Biochemist: What surface of the target does this binder cover?

Structural biologist: A mostly helical face of a MarR family DNA-binding transcriptional regulator from Bacillaceae, where hydrophobic side chains lie among charged ones. The 65-residue minibinder lays two helices across it. All structures and binding effects here are model predictions, so experiments might show something different.

Biochemist: The target sequence is: MEHSLLDSSVGYLLNRTALNLNNLFARRLKDYNITPEQFVLITRLIEEEGISQKELALRSEKDPPGITRMLDNMLAKGLITKQHNDRRSLAIYLTEEARAIYKDLLIIEHQTMKDIINGLTEEQVNSLKTLLSQIKQNIGELV

The starting binder is: MSEAGRRSRRALRRFARLSREKVAELEERLARGEDPERTRRLLAVWREAYEVALDILKDFPTLYS

Structure prediction before any mutation:
């Protein structure tokens, strides 16, 4: 047996696969100076602009310190603007620069999804999504 | 399909519509002779954006729902 206990565990395999996917996507996004996490934030803003930083954190499954740092970086890169409703409420908007590149980011994300399921049938992909959803639910009930 | 999935599908449909509207705007610009080389390049980009949005919508049940 050449496999360690870790190599065959579901938990380790999930973690390594998620890390490898993130690294692949990050490499493909490199020329746009966008991280995979920033891509998620841009996508949430495409879905609904003008939402608060708190709402954006919720929809991106990010803790508040993490999202503040990311939004500051995106602001510095010219990807977002913030608009005050009052001194305690900020609405987040995409810039025209972010909108202009989003189609390219979307092409990269879609091609990445197609690449990672290469060699799987549609039935296998659907089954995989069901299994991963159940695992996500099991974890969510424990945290 | 989850509420998050329904929201994402609606947003993708809206992006496709906006991309098509951009194509129409650029086609009018080209017809008026406005900056034809740049306009043709932008047309190619926004036509591709529209097609990608439609491809994602076709794959949505498999890849994204």
């Amino acid at each position: 047996m050449e496999h360690s206990l870790l190599d065959s565990s579901v938990g380790y395999l999930l973690n390594r696969t998620a890390l490898n996917l993130n690294n692949l996507f990050a490499r493909r996004l490199k020329d746009y100076n966008i991280t995979p996490e920033q891509f998620v934030l841009i996508t949430r803003l495409i879905e609904e602009e003008g939402i608060s930083q708190k709402e954006l954190a919720l929809r991106s499954e990010k803790d508040p310190p993490g999202i503040t740092r990311m939004l500051d970086n995106m602001l510095a890169k010219g990807l977002i603007t913030k608009q005050h409703n009052d001194r305690r409420s900020l609405a987040i908007y995409l810039t025209e620069e972010a909108r202009a590149i989003y189609k390219d980011l979307l092409i990269i994300e879609h091609q990445t999804m197609k690449d990672i399921i290469n060699g799987l049938t549609e039935e296998q992909v659907n089954s995989l999504k069901t299994l991963l959803s159940q695992i996500k639910q099991n974890i969510g009930e424990l945290v | 399909m989850s509420e998050a999935g329904r929201r994402s599908r609606r947003a993708l449909r809206r992006f496709a519509r906006l991309s098509r509207e951009k194509v129409a705007e650029l086609e009018e610009r080209l017809a008026r002779g406005e900056d034809p080389e740049r306009t043709r390049r932008l047309l190619a980009v926004w036509r591709e954006a529209y097609e990608v949005a439609l491809d994602i919508l076709k794959d949505f049940p498999t890849l994204y729902s």

What does S65Q do, at the binder's tail?

Structural biologist: Ser65 only grazes the target's Lys129, and the mutation is predicted to leave binding about the same. Glutamine forms a backbone hydrogen bond to Lys129, and two contacts appear elsewhere, but these bring no clear benefit. The starting design stays.

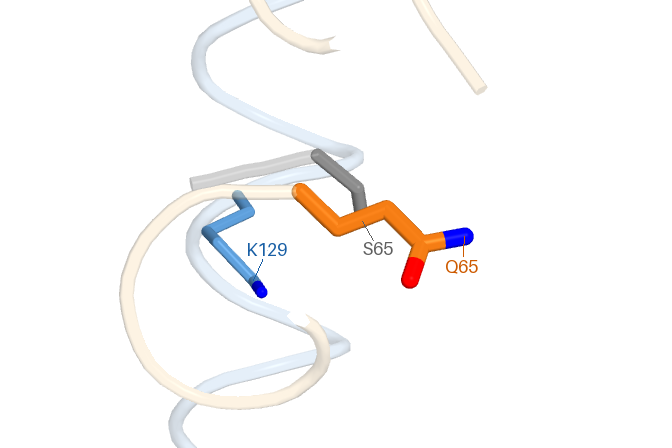
S65Q beside the target's Lys129, with the old side chain gray, the new one orange and target residues blue. Dashes in these pictures mark polar contacts in a single prediction; some don't hold up in repeat predictions, and the text doesn't count them.

Biochemist: What about E48V, in the second helix?

Structural biologist: Glu48 rests against the target's Ile107. The predicted effect is neutral, so glutamate stays. Valine leans on the target's Lys103 instead, perhaps trading one modest contact for another.

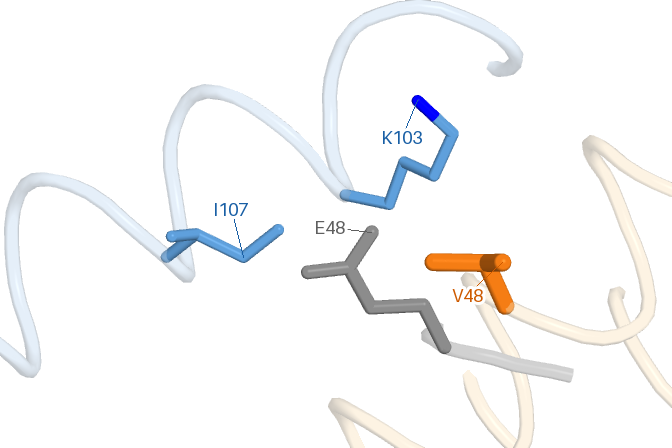
E48V with the target's Lys103 and Ile107.

Biochemist: And reversing that charge with E48R?

Structural biologist: This replaces the same glutamate on the target's Ile107, and again predicted binding hardly changes. Arginine just brushes the target's Ile107 and Gln111, and is not kept. With acidic, hydrophobic and basic residues faring alike, this position probably contributes little.

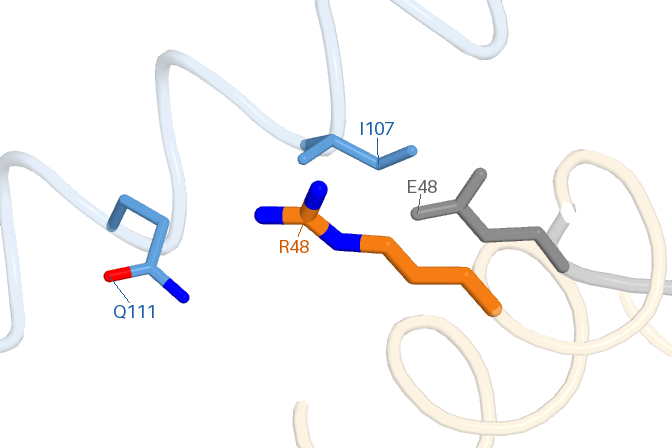
E48R with the target's Ile107 and Gln111.

Biochemist: How does R14P fare in the first helix?

Structural biologist: Arg14 donates a hydrogen bond to the backbone of the target's Ile46. The variant is predicted to bind worse, and it has no reliable placement on the target. Proline cannot supply that bond and tends to disrupt helices, so either effect could be responsible.

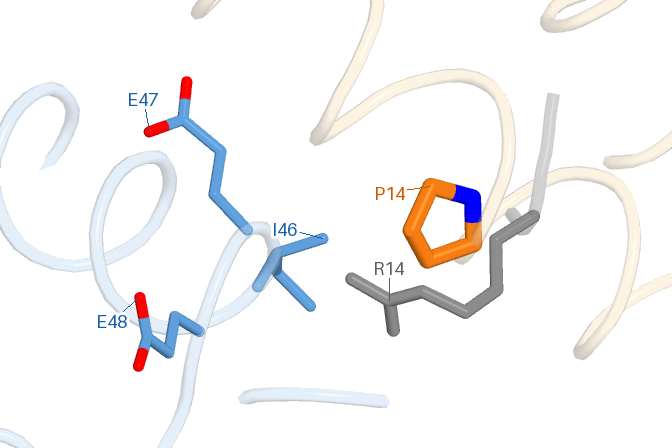
R14P with the target's Ile46, Glu47 and Glu48.

Biochemist: What happens with T62Y, near the end of the second helix?

Structural biologist: Thr62 touches the target's Glu122 and Val125, hydrogen bonds to Glu122, and has a backbone hydrogen bond to Lys129. The mutation is predicted to boost binding, making this the best design so far. Tyrosine gives up the bond to Glu122 but keeps the other contacts and reaches the target's Ile117. Covering more hydrophobic surface probably outweighs the lost bond, although contacts also shift elsewhere, with the binder's Trp46 meeting the target's Ala100.

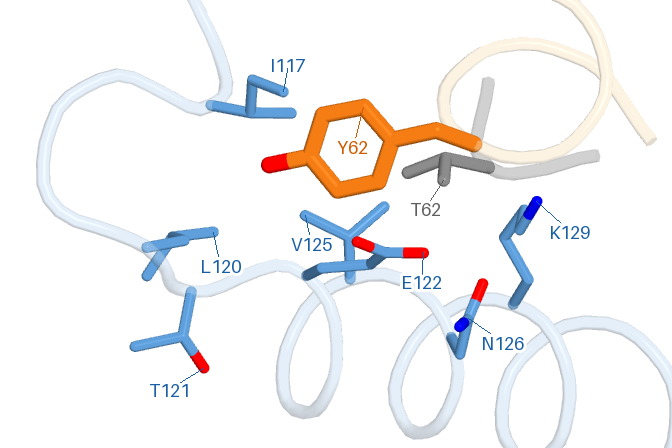
T62Y with the target's Ile117, Glu122, Val125 and Lys129.

Biochemist: With Tyr62 carried forward, what does V52Y do?

Structural biologist: Val52, in the second helix, sits against the target's Ile107. This variant is expected to be a much weaker binder. Its bound arrangement is uncertain, but a plausible explanation is that the ring is too large for the space valine occupies.

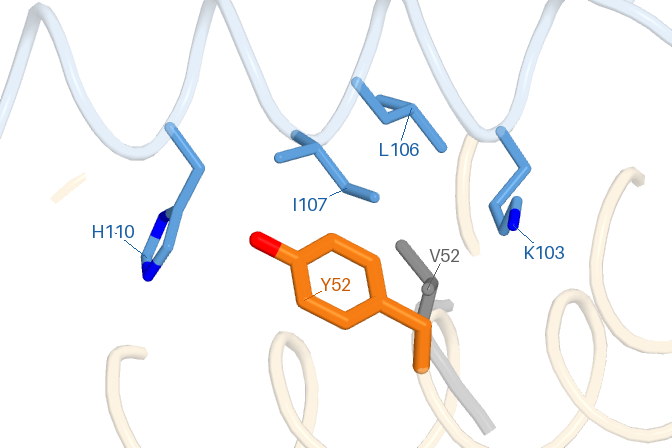
V52Y with the target's Lys103, Leu106, Ile107 and His110.

Biochemist: And F15S, back in the first helix?

Structural biologist: Phe15 nestles among the target's Ile46, Tyr102, Lys103 and Leu106. The predicted effect is strongly negative, with no trustworthy complex to inspect. A small, polar serine would presumably leave this largely hydrophobic pocket unfilled.

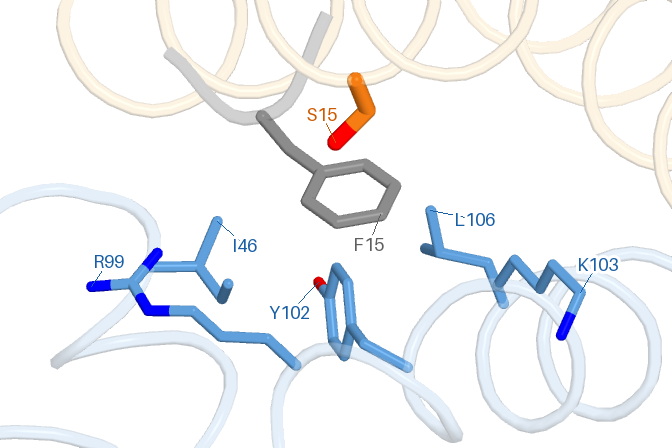
F15S with the target's Ile46, Tyr102, Lys103 and Leu106.

Biochemist: What about F15G at the same position?

Structural biologist: It takes the same ring away from those four target residues, and is predicted to bind far worse than the best design so far. New contacts cannot be assigned with confidence. Glycine offers the pocket no side chain and may also loosen the helix, so Phe15 stays.

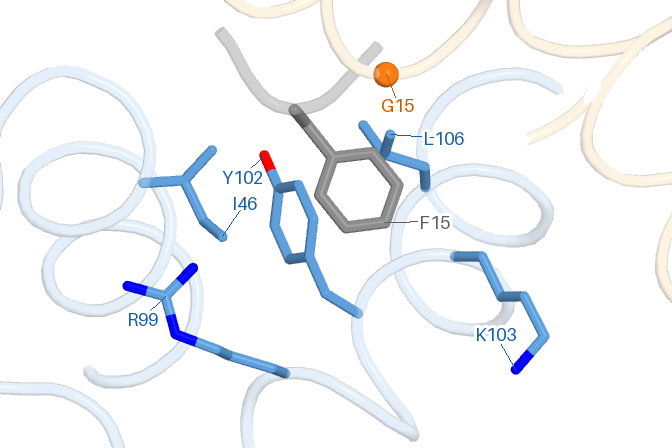
F15G with the target's Ile46, Tyr102, Lys103 and Leu106.

Biochemist: How does Y62S compare?

Structural biologist: Tyr62 lies across the target's Ile117, Glu122 and Val125. Serine is predicted to diminish binding. It makes only glancing contact with the target's Glu122, Val125 and Lys129, suggesting that a hydroxyl without the ring cannot cover this patch.

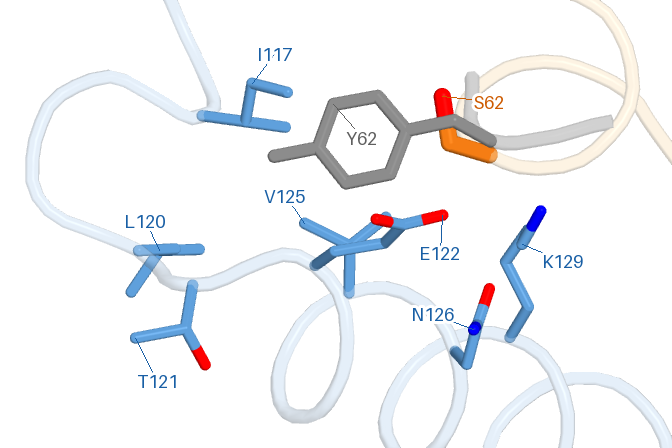
Y62S with the target's Ile117, Glu122, Val125 and Lys129.

Biochemist: What does the K22S trial show?

Structural biologist: Lys22, in the first helix, is only just in contact with the target's Glu96. The serine variant is expected to be a weaker binder, and Ser22 has no consistent partner. So faint a contact does not fully explain the loss, though lysine's attraction to the acidic Glu96 may matter. The pair forms a salt bridge in the S65Q and E48V variants.

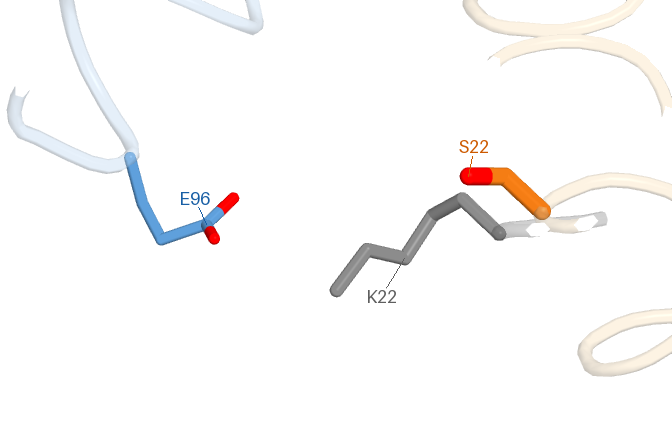
K22S with the target's Glu96.

Biochemist: And Y62G?

Structural biologist: This removes the ring that covers the target's Ile117, Glu122 and Val125, and the predicted effect is negative. Glycine retains just the backbone hydrogen bond to the target's Lys129. That again points to side-chain packing as tyrosine's contribution.

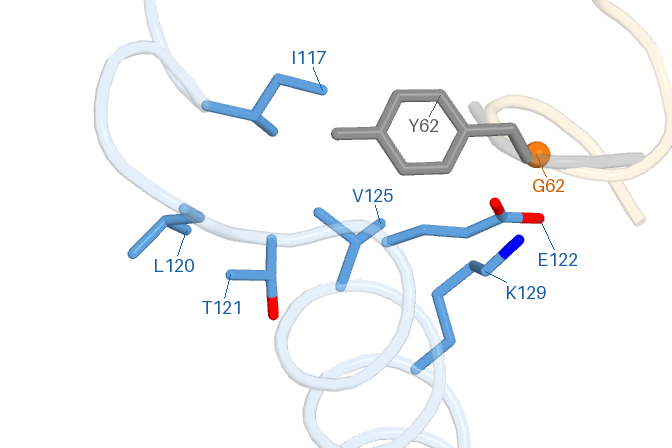
Y62G with the target's Ile117, Glu122, Val125 and Lys129.

Biochemist: What comes of W46E, in the second helix?

Structural biologist: Trp46 lies against the target's Arg99 and Ala100. With glutamate, the design is predicted to bind worse. The new side chain touches the target's Lys103 instead, and nearby contacts rearrange, with the binder's Phe15 losing the target's Ile46. A negative charge apparently cannot replace the broad indole surface, even beside basic residues.

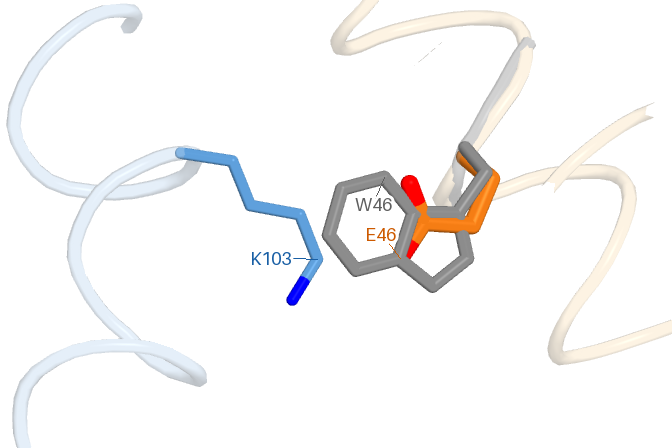
W46E with the target's Lys103, the old binder laid onto the new pose.

Biochemist: What about Y64F, at the end of that helix?

Structural biologist: Tyr64 contacts the target's Glu109, His110 and Met113, hydrogen bonding to the first two. The mutation is predicted to diminish binding sharply, and the binder's position becomes uncertain. Phenylalanine lacks only the hydroxyl, so those hydrogen bonds are probably a major anchor.

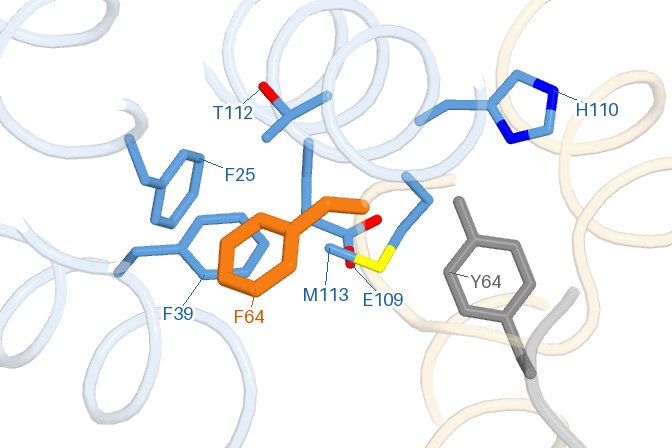
Y64F laid onto the earlier design's pose, with the target's Glu109, His110 and Met113.

Biochemist: How does V52L fare?

Structural biologist: It replaces the valine resting on the target's Ile107, and the result is expected to be a far weaker binder. No dependable pose emerges. Leucine is also hydrophobic and just one carbon larger, so this result and V52Y together suggest a tight limit on size or shape.

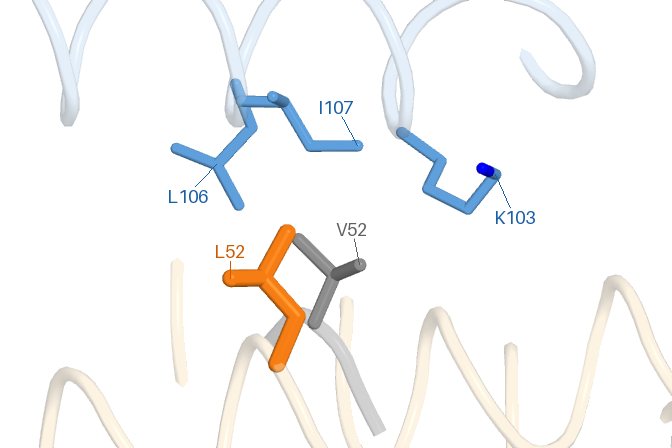
V52L with the target's Lys103, Leu106 and Ile107.

Biochemist: And a different ring, with Y62W?

Structural biologist: Tyr62 has its three target partners, Ile117, Glu122 and Val125, plus the backbone bond to Lys129. Tryptophan's predicted effect is negative, so tyrosine stays. The indole touches the same three residues, but the bond to Lys129 passes to the binder's Ser65, and the binder's Leu63 meets the target's Met113. The bulkier ring may push the tail into a less favorable fit, though the contacts alone do not settle it.

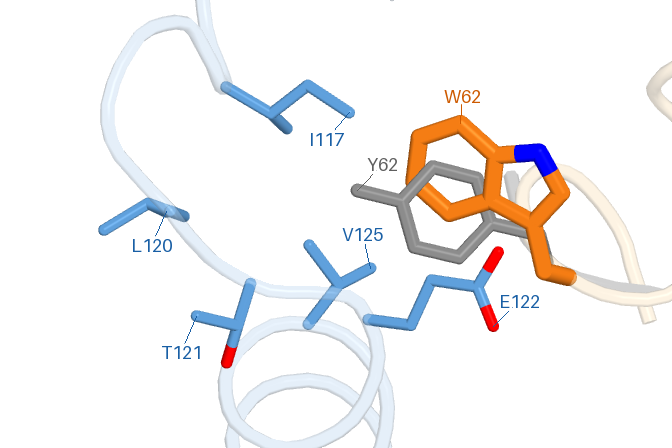
Y62W with the target's Ile117, Glu122 and Val125.

Biochemist: What does F15Y do?

Structural biologist: Phe15 occupies the pocket formed by the target's Ile46, Tyr102, Lys103 and Leu106. The tyrosine variant is predicted to bind far better and becomes the best design so far. It keeps all that packing and adds hydrogen bonds to the target's backbone at Arg99 and Lys103. Nearby, the binder's Val45 and Val52 gain contacts with the target's Lys103 and Leu106, respectively. The ring probably fills the space that serine and glycine cannot, while the hydroxyl secures it.

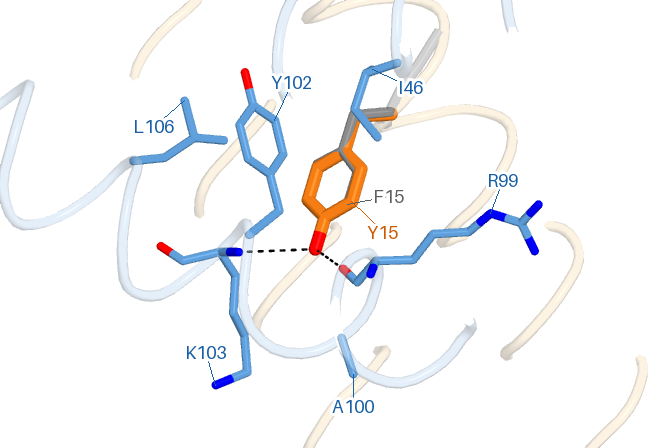
F15Y with the target's Ile46, Arg99, Tyr102, Lys103 and Leu106.

Biochemist: With Tyr15 and Tyr62 in the binder, what about S8F?

Structural biologist: Ser8, in the first helix, now only skims the target's Arg44 and Glu47. The predicted effect is positive, and the mutation is kept. Phenylalanine settles against the target's Thr43 and Leu106, likely burying surface that serine cannot reach. The binder's Arg7 and Arg10 also gain contact with the target's Glu47, Arg10 through a salt bridge, which may contribute.

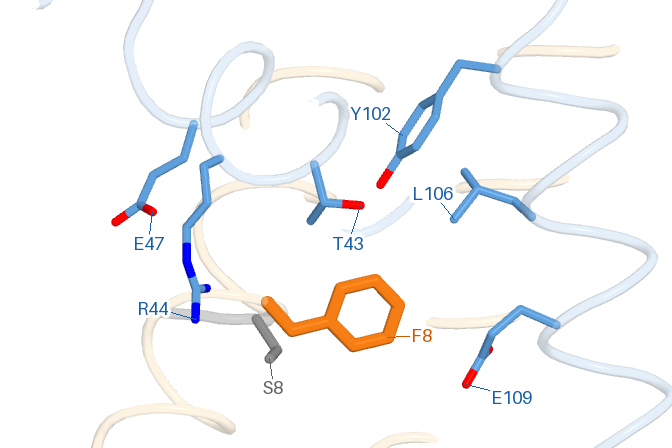
S8F with the target's Thr43, Arg44, Glu47 and Leu106.

Biochemist: Which design is best overall?

Structural biologist: The one combining S8F, F15Y and T62Y, which is expected to be a much stronger binder than the start.

Its sequence is: MSEAGRRFRRALRRYARLSREKVAELEERLARGEDPERTRRLLAVWREAYEVALDILKDFPYLYS

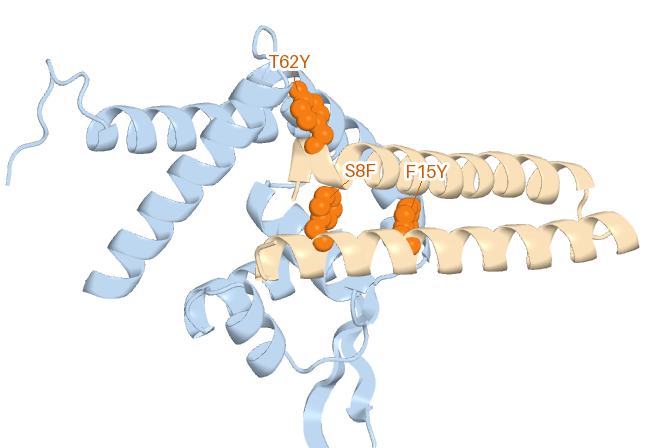
The final complex, with the target pale blue, the binder pale orange and the side chains changed by S8F, F15Y and T62Y as orange spheres.

Biochemist: So what does this target want from a binder?

Structural biologist: The predictions favor aromatic side chains matched to each site. Binder positions 15 and 64 want tyrosine for both its ring and its hydrogen bonds, to the target's backbone in one case and its Glu109 and His110 in the other. Position 62 also prefers tyrosine, spanning the target's Ile117 and Val125. Phenylalanine suits position 8, against the target's Thr43 and Leu106, and tryptophan suits 46, against its Arg99 and Ala100.

Around those rings, the predictions favor keeping the binder's compact Val52, its hydrogen-bonding Arg14 and its positively charged Lys22, while positions 48 and 65 tolerate the substitutions tried. They argue against stripping the ring from 15, 46 or 62, removing the hydroxyl at 64, putting proline at 14, or going larger than valine at 52 or tyrosine at 62.